# Fitting a helical minibinder to a DUF7768 domain

A methionine on a helix of the target, a DUF7768 domain-containing protein, sits where the second and third helices of an 86-residue minibinder meet. It belongs to a largely hydrophobic strip with charged residues at either end.

Target sequence: MKKKIFICSPYRGRVEENKKNAVSYARITAMSGDVPIVPHLYFPSFLDDNIPNERMTGIAMGLELMDICDEVYVFGFDITEGMKFELDHAKETRKPVRLYDTDFNPVNVRTIPVDERADARYKGIIRNLKVLK

Starting binder: SESLAAIKARSRSYIRQFNSLRAEARRVKRDGLATPEVIRSLMRRLNALANVAFPDLAHSDEELARLIDEAIGKGALALYAIRQLQ

Co-folded model of the target and the binder:
């Protein structure tokens, strides 16, 4: 069954590397037969993340796009502030979530307590999500 | 020069105001009270708050950069809630 997938991954920080990774996540998702929704690849075409009002609007519109998605894919272990807002929304709306590392390998929920890549911030955020197996 | 405590206090005040706007928008939606006038009023109040808060927090030093990003995020939650009325 084809799904709409919200791609939750970093943008701020190493912007060029983060964009390259997001393109890879989107391509793999698309080639697997699903539809990737990637606000942080799309919105920068017409919104400037360095302008507070435009960043505010982009985050709000991202949540609207998440509402129409079937699942959220979370990539990596460094949860940025932008990702935190998205994941808080996924928690509140009970949106199903899947966890991946930056190479698109699944993260096993049962091994997270002992996974050295997962710090306390990651564990605290993930604990509250509807994580699919 | 302005103290760190004063800047943090203003940031908390802006965040409370964003949270209040979000809560109002959610009540309006829940109670089915959205009208074009109510929506315009909420949007005008949100924009007015953002136009004061963001410039005020933007001249903060690097240690305080987290404050503006938190305010932006709370503004986004309020904006999201208002946009659900449309």
């Amino acid at each position: 069954m084809k799904k709409k997938i919200f791609i939750c991954s970093p943008y701020r920080g190493r912007v060029e590397e983060n964009k390259k990774n997001a393109v890879s996540y989107a391509r793999i998702t698309a080639m697997s037969g699903d539809v990737p929704i990637v606000p942080h690849l799309y919105f920068p075409s017409f919104l400037d993340d360095n302008i507070p009002n435009e960043r505010m609007t982009g985050i709000a519109m991202g949540l609207e796009l998440m509402d129409i998605c079937d699942e959220v894919y979370v990539f990596g272990f460094d949860i940025t502030e932008g990702m935190k807002f998205e994941l808080d929304h996924a928690k509140e709306t009970r949106k199903p979530v899947r966890l991946y590392d930056t190479d698109f390998n699944p993260v096993n929920v049962r091994t997270i307590p002992v996974d050295e890549r997962a710090d306390a911030r990651y564990k605290g955020i993930i604990r509250n999500l509807k994580v699919l197996k | 020069s302005e103290s760190l405590a004063a800047i943090k206090a203003r940031s908390r005040s802006y965040i409370r105001q964003f949270n209040s706007l979000r809560a109002e928008a959610r009540r309006v939606k829940r109670d089915g009270l959205a009208t074009p006038e109510v929506i315009r009023s909420l949007m005008r109040r949100l924009n007015a708050l953002a136009n004061v808060a963001f410039p005020d927090l933007a001249h903060s030093d690097e240690e305080l950069a987290r404050l503006i990003d938190e305010a932006i995020g709370k503004g986004a939650l309020a904006l999201y809630a208002i946009r659900q009325l449309q």

The structures and binding effects described here are model predictions, so experiments might show something different.

At the start, binder F54, I72, A76 and L79 surround that methionine, target M56. Along binder helix 3, D69 pairs with target R12 and R55, while binder Y80, R83 and Q84 meet the acidic patch formed by target E64 and D67. From helix 1, binder R22 and R26 reach target E92.

Each design below alters the working design, the best one so far. Replacements are always in the binder, and target residues are identified as such.

## 1. G73I and G75N

These helix 3 glycines make only glancing contact, G73 with target F85 and G75 with target M56. With the replacements, predicted binding goes down sharply. No reliable bound arrangement emerges, so crowding by the larger side chains is only a guess. The starting binder remains the working design.

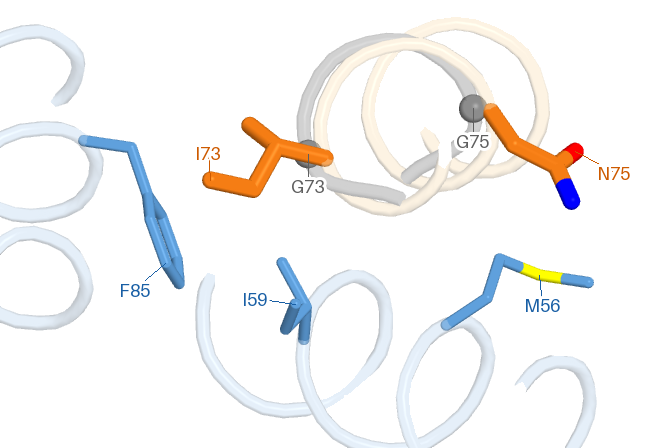
G73I and G75N near target M56, I59 and F85, with old side chains in gray, new ones in orange and target residues in blue. Here and below, any dashes link polar atoms that lie close in one sampled model; the description keeps to bonds found in a majority of the models.

## 2. F54L and D69A

F54, in helix 2, rests against target P52, N53 and M56. D69 forms salt bridges with target R12 and R55, though it also lies near the like-charged target E81. Following these replacements, the target is expected to be bound less well than by the working design.

L54 no longer reaches target M56, and A69 merely grazes target E81 and F85. Lost packing, lost charge pairing or both could be responsible. Neither replacement is kept.

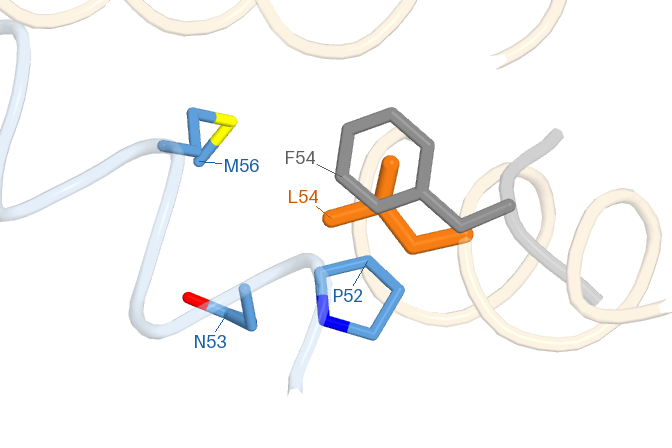
F54L beside target P52, N53 and M56.

## 3. G75Y and A76W

G75 skims target M56, and its neighbor A76 nestles against target M56 and I59. The variant probably binds much worse, according to the model, which cannot place it with confidence. Aromatic rings may simply not fit where helix 3 runs so close to the target. The pair is discarded.

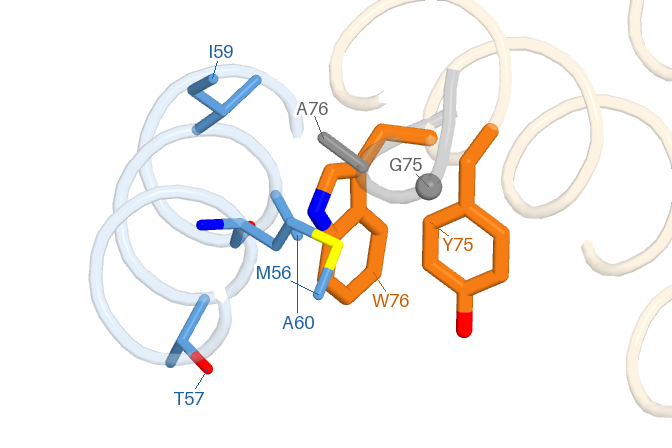
G75Y and A76W with target M56, T57, I59 and A60.

## 4. A50E and A76P

A50, in helix 2, lightly contacts target N53 and M56, while A76 sits against target M56 and I59. For this variant, predicted affinity falls far below that of the working design, which stands.

There is no dependable complex to inspect. Proline lacks the backbone hydrogen-bond donor a helix needs and could distort helix 3, but the new charge at position 50 may also contribute.

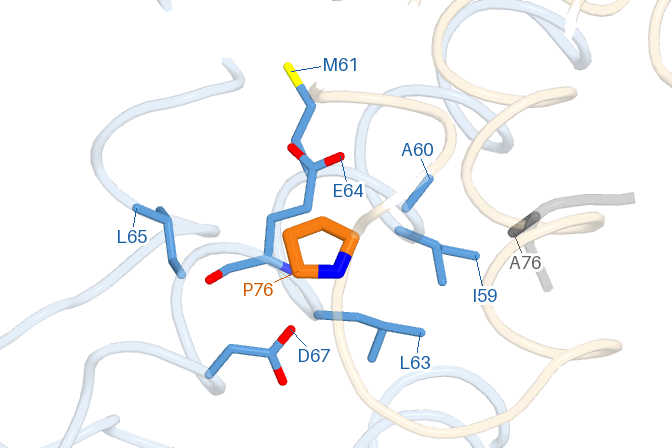
A76P laid onto the earlier design's pose, near target I59, A60, L63 and E64.

## 5. Y80K and R83I

Near the end of helix 3, Y80 lies across target A60, L63, E64, D67 and H89 and hydrogen-bonds to that aspartate. R83 forms a salt bridge with target E64. With these replacements, computed binding goes down.

K80 makes salt bridges with target E64 and D67 but leaves target A60. I83 hardly reaches target E64, and binder Q84 loses its hydrogen bond there. The new charge pairs, even with some added packing elsewhere, apparently do not repay the losses, and the working design is unchanged.

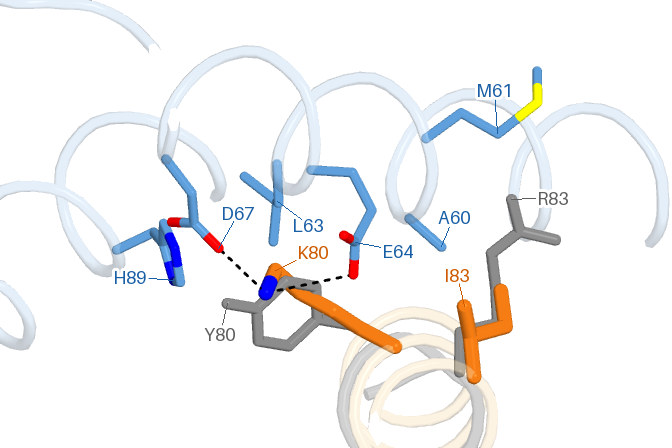
Y80K and R83I among target A60, L63, E64, D67 and H89.

## 6. A50Y and R83Y

Tyrosines replace A50, on the fringe of target N53 and M56, and R83, the partner of target E64. Following this change, the target is predicted to be held more weakly.

Y50 settles against target N53 and M56, and Y83 against target A60 and E64. However, the salt bridge disappears, as do binder Q84's hydrogen bond and binder F54's contact with target N53. The rings may gain their contacts by disturbing existing ones. Both are dropped.

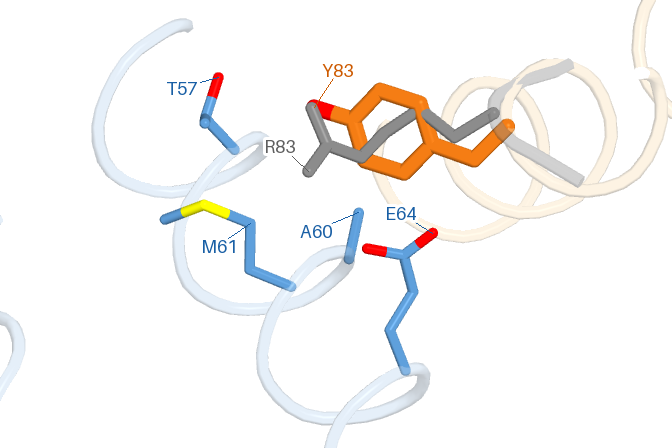
R83Y beside target T57, A60, M61 and E64.

## 7. G75A and L77F

In helix 3, G75 only brushes target M56, and L77 does the same with target L63. The model indicates that this variant probably binds better.

A75 now presses on target M56, and F77 fits against target L63, F85 and H89. A methyl group and an aromatic ring plausibly fill spare space and bury more hydrophobic surface, although their shares cannot be separated. Both enter the working design.

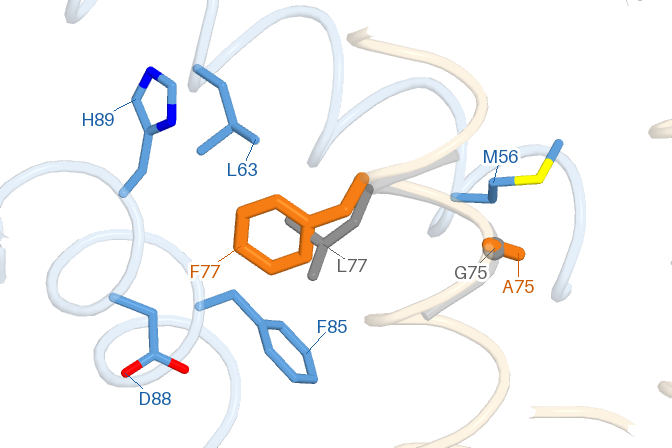
G75A and L77F with target M56, L63, F85 and H89.

## 8. E24L and R45S

Neither E24 in helix 1 nor R45 in helix 2 has a lasting contact with the target. For this variant, modelled affinity falls steeply, and no trustworthy binding position is found.

Interface contacts do not explain this. The charged residues might support the binder's own fold, and both stay in place.

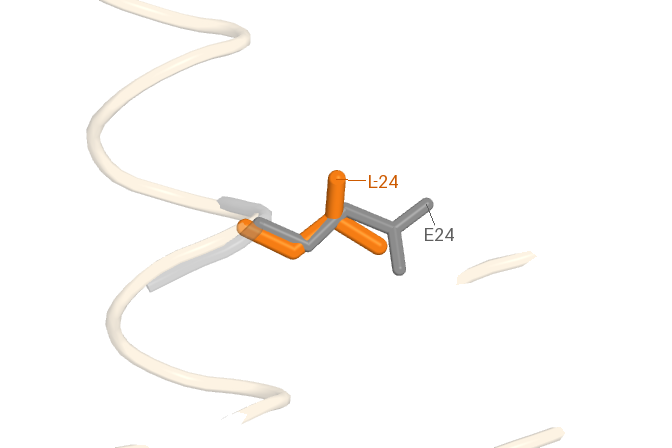
E24L laid onto the earlier design's pose, with no target residue close enough to draw.

## 9. D69V and R83K

These positions hold salt bridges at opposite ends of the helix 3 interface, D69 with target R12 and R55, and R83 with target E64. With the replacements, predicted binding goes down by a wide margin.

The bound geometry is uncertain. Valine cannot pair with arginine and is a poor helix former, which makes it a suspect. Lysine keeps the charge but changes reach and hydrogen bonding, so it cannot be cleared. Neither is adopted.

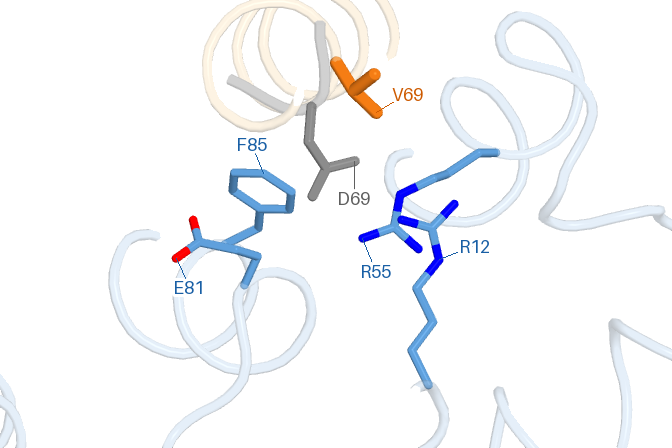
D69V laid onto the earlier design's pose, with target R12, R55, E81 and F85.

## 10. P55A and A71V

Binder P55, in helix 2, and A71, in helix 3, have no consistent partners on the target. Following their replacement, the target is expected to be bound better than by the working design.

Neither new residue engages the target, but binder D69 is no longer close to the like-charged target E81. The benefit may be indirect, through a more regular helix 2 or altered internal packing. Both replacements are carried forward.

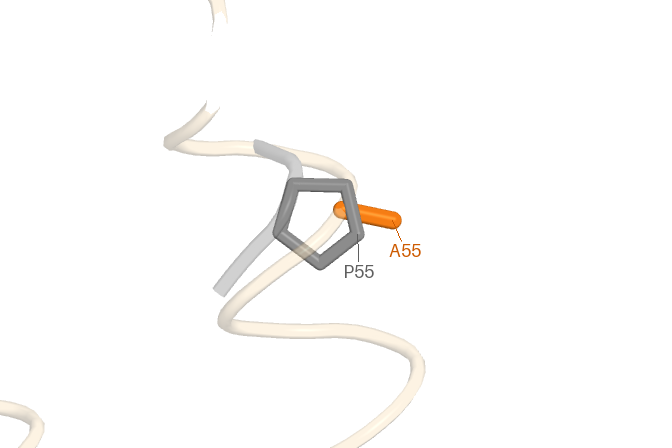
P55A in the binder, with no target residue near enough to show.

## 11. R22A and R83N

R22 forms a salt bridge with target E92, as R83 does with target E64. By prediction, the variant probably binds about as well as the working design.

N83 hydrogen-bonds to target E64. Both A22 and binder R26 are now unpaired from target E92, and binder L79 and Y80 lose a little packing. These salt bridges seem dispensable, perhaps because water competes for such charges. With no gain, the working design keeps its arginines.

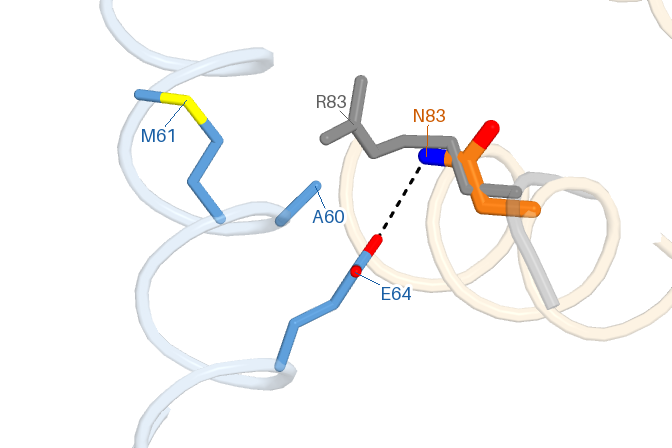
R83N near target A60, M61 and E64.

## 12. F77M and Y80H

In the current working design, F77 leans on target L63 and F85, while Y80 spans target A60, L63, E64, D67 and H89. For this variant, computed affinity falls.

M77 makes only faint contact with target L63 and E92. H80 keeps the hydrogen bond to target D67 but loses target H89, and binder R66 picks up target E81. Reduced aromatic packing is a likely cause, at either position or both. F77 and Y80 are retained.

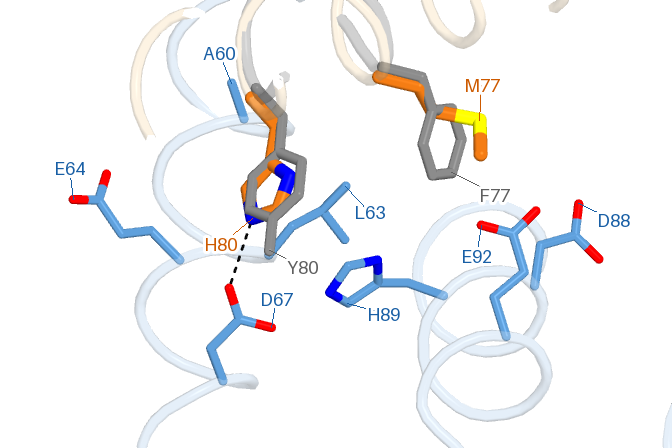
F77M and Y80H with target L63, E64, D67, H89 and E92.

## 13. R66N and A76F

R66, early in helix 3, just reaches target E81, and A76 is tucked against target M56 and I59. With these replacements, modelled binding goes down heavily.

No convincing complex forms in the model. As with tryptophan, a ring at position 76 may push helix 3 off the target, though R66N is not tested alone. The pair is set aside.

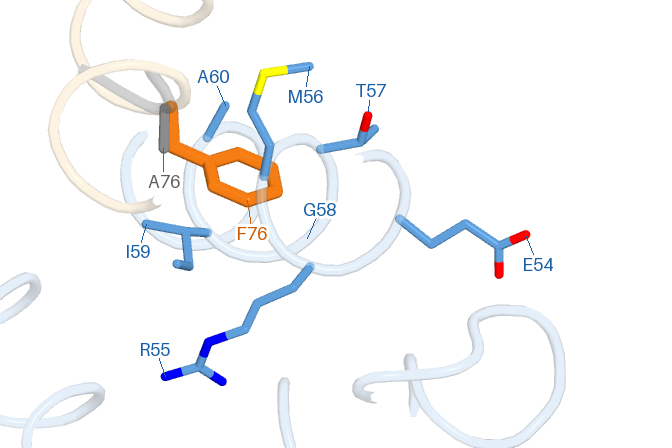
A76F laid onto the earlier design's pose, near target R55, M56, I59 and A60.

## 14. A75K and R83K

Lysines replace A75, which contacts target M56, and R83, which pairs with target E64. Following this change, the target is predicted to be bound far more weakly, and the binder's placement becomes unreliable.

A long, charged side chain probably suits the space beside the methionine poorly. Still, R83K also features in the large loss of design 9, so it may share the blame. Neither lysine is kept.

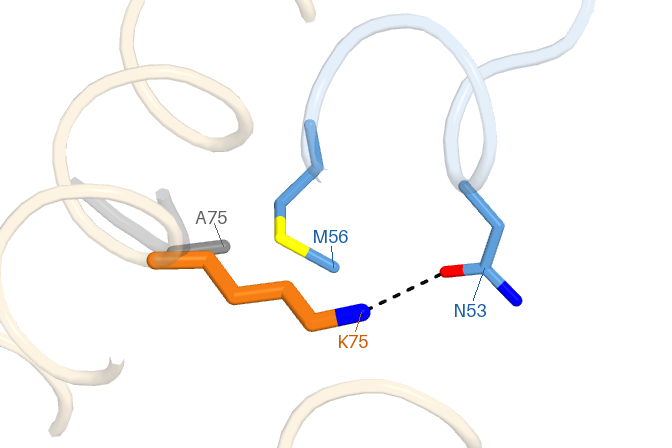
A75K beside target N53 and M56.

## 15. S11Y and A50Q

S11, in helix 1, has no regular target contact, and A50 lies at the edge of target N53 and M56. The variant probably binds about equally well, in the model's estimate.

Y11 stays off the interface, whereas Q50 hydrogen-bonds to target N53 and rests on target M56. That gain may be offset by binder L79 and R83 losing their packing against target T57 and E64, respectively. The working design stays as it is.

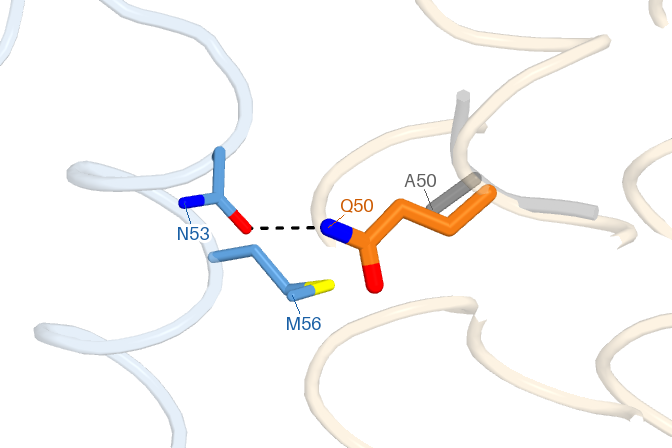
A50Q with target N53 and M56.

## 16. A58D and I68S

A58 lies in the loop after helix 2 and I68 in helix 3, neither in steady touch with the target. For this variant, predicted affinity rises above that of the working design.

The new residues also stay clear of the target, but binder L57 now meets target P52, while binder L79 and R83 shed some packing. The loop may have settled differently, though the contacts give only a partial explanation. Both replacements join the working design.

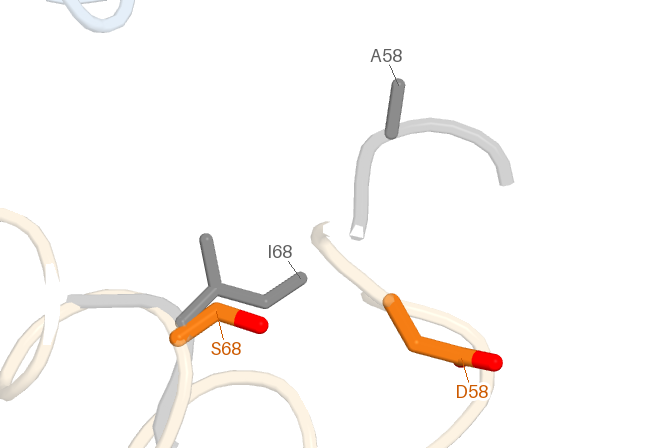
A58D and I68S, with the old binder laid onto the new pose and no target residue close enough to draw.

## 17. D69E and A75G

D69 pairs with target R12 and R55, and A75, here returned to glycine, contacts target M56. With these replacements, computed binding stays roughly put.

E69 preserves the salt bridges and also lies against target E81, suggesting that charge matters more than length here. G75 largely lets go of target M56, but binder A50 moves against it, and binder L79 and R83 recover packing, which may compensate. The replacements are not taken up.

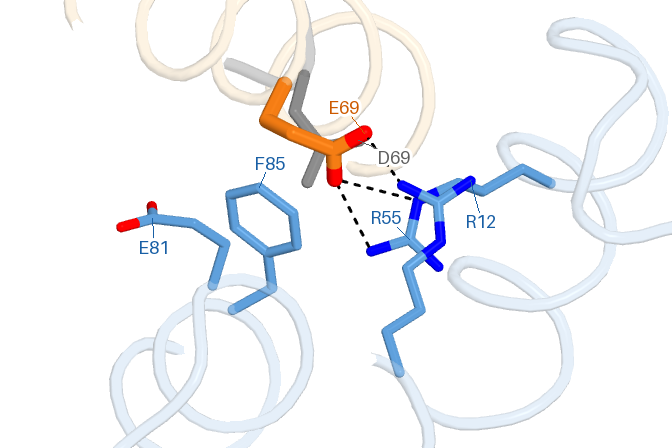
D69E among target R12, R55, E81 and F85.

## 18. F77Y and L79F

F77 sits against target L63, F85 and H89, and L79 against target M56 and A60. Following these replacements, the target is expected to be bound about as well as before.

Y77 keeps target L63 and F85 and hydrogen-bonds to the latter's backbone, but loses target H89. F79 adds contact with target T57. Both positions seem to accommodate these rings without net benefit, so the working design stands.

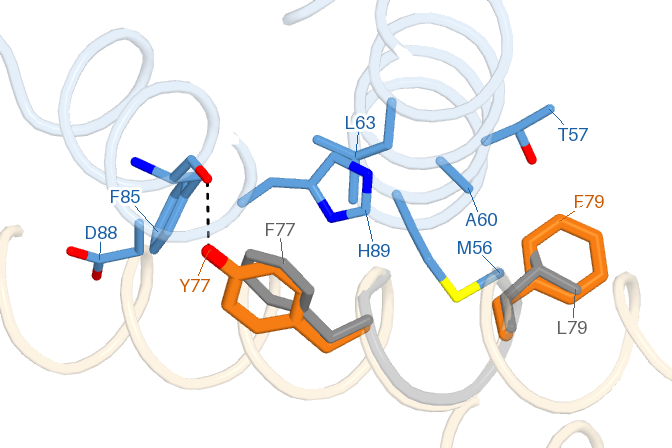
F77Y and L79F with target M56, T57, A60, L63, F85 and H89.

## 19. D69F and A76Y

Aromatic residues replace D69, the partner of target R12 and R55, and A76, which abuts target M56 and I59. This variant probably binds much worse, by prediction, and has no well-defined bound position.

Lost charge pairing and crowding at position 76 would each fit the earlier designs. Neither replacement is retained.

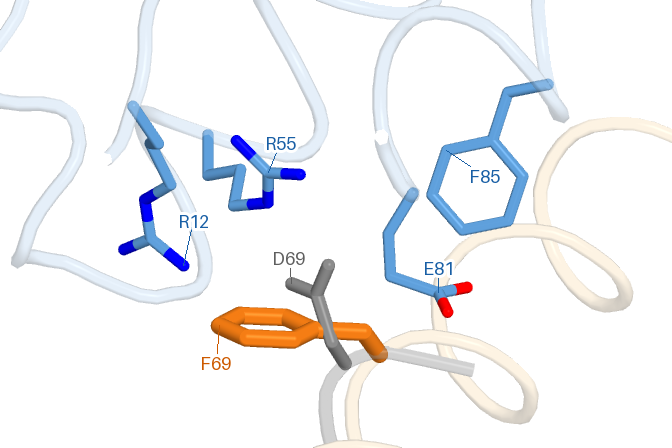
D69F near target R12, R55, E81 and F85.

## What this target wants from a binder

The best design overall is design 16, which carries G75A, L77F, P55A, A71V, A58D and I68S. It is predicted to bind far better than the starting binder, and its interface is modelled with confidence.

Final binder: SESLAAIKARSRSYIRQFNSLRAEARRVKRDGLATPEVIRSLMRRLNALANVAFADLDHSDEELARLSDEVIGKAAFALYAIRQLQ

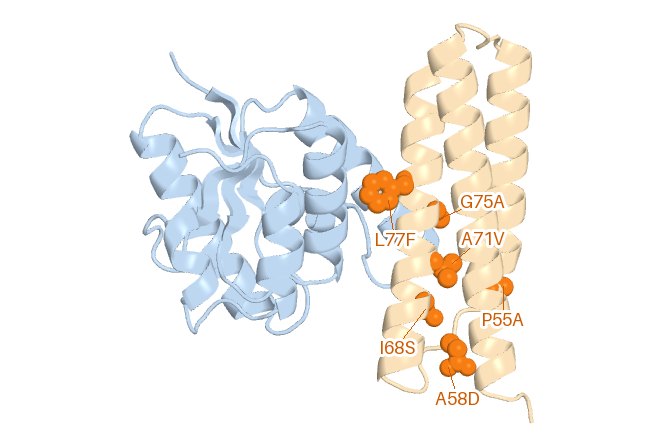
The final complex, with the target pale blue, the binder pale orange and side chains that differ from the start as orange spheres.

Because the replacements come in pairs, preferences at single positions are inferences. The predictions favor a close hydrophobic fit around target M56, supplied by binder F54, I72, A75, A76 and L79, with binder L57 on nearby target P52. They favor alanine at binder position 76 and alanine or glycine at 75, while 79 accepts leucine or phenylalanine. Toward target L63, F85 and H89 they favor aromatic rings: phenylalanine or tyrosine at binder position 77, and tyrosine at 80, which also hydrogen-bonds to target D67.

Among polar contacts, the predictions favor aspartate or glutamate at binder position 69, facing target R12 and R55. Target E64 is served by binder Q84 and by arginine or asparagine at 83, whereas the salt bridges to target E92 appear optional.

They disfavor designs with bulky residues at binder positions 73, 75 or 76, proline at 76, no acid at 69, or reduced aromatic surface at 54, 77 or 80. Lysine, isoleucine and tyrosine at 83 appear only in designs with weaker predicted binding. Away from the interface, the predictions favor keeping binder E24 and R45 and adopting A55 with V71 and D58 with S68, so positions without target contacts deserve care too.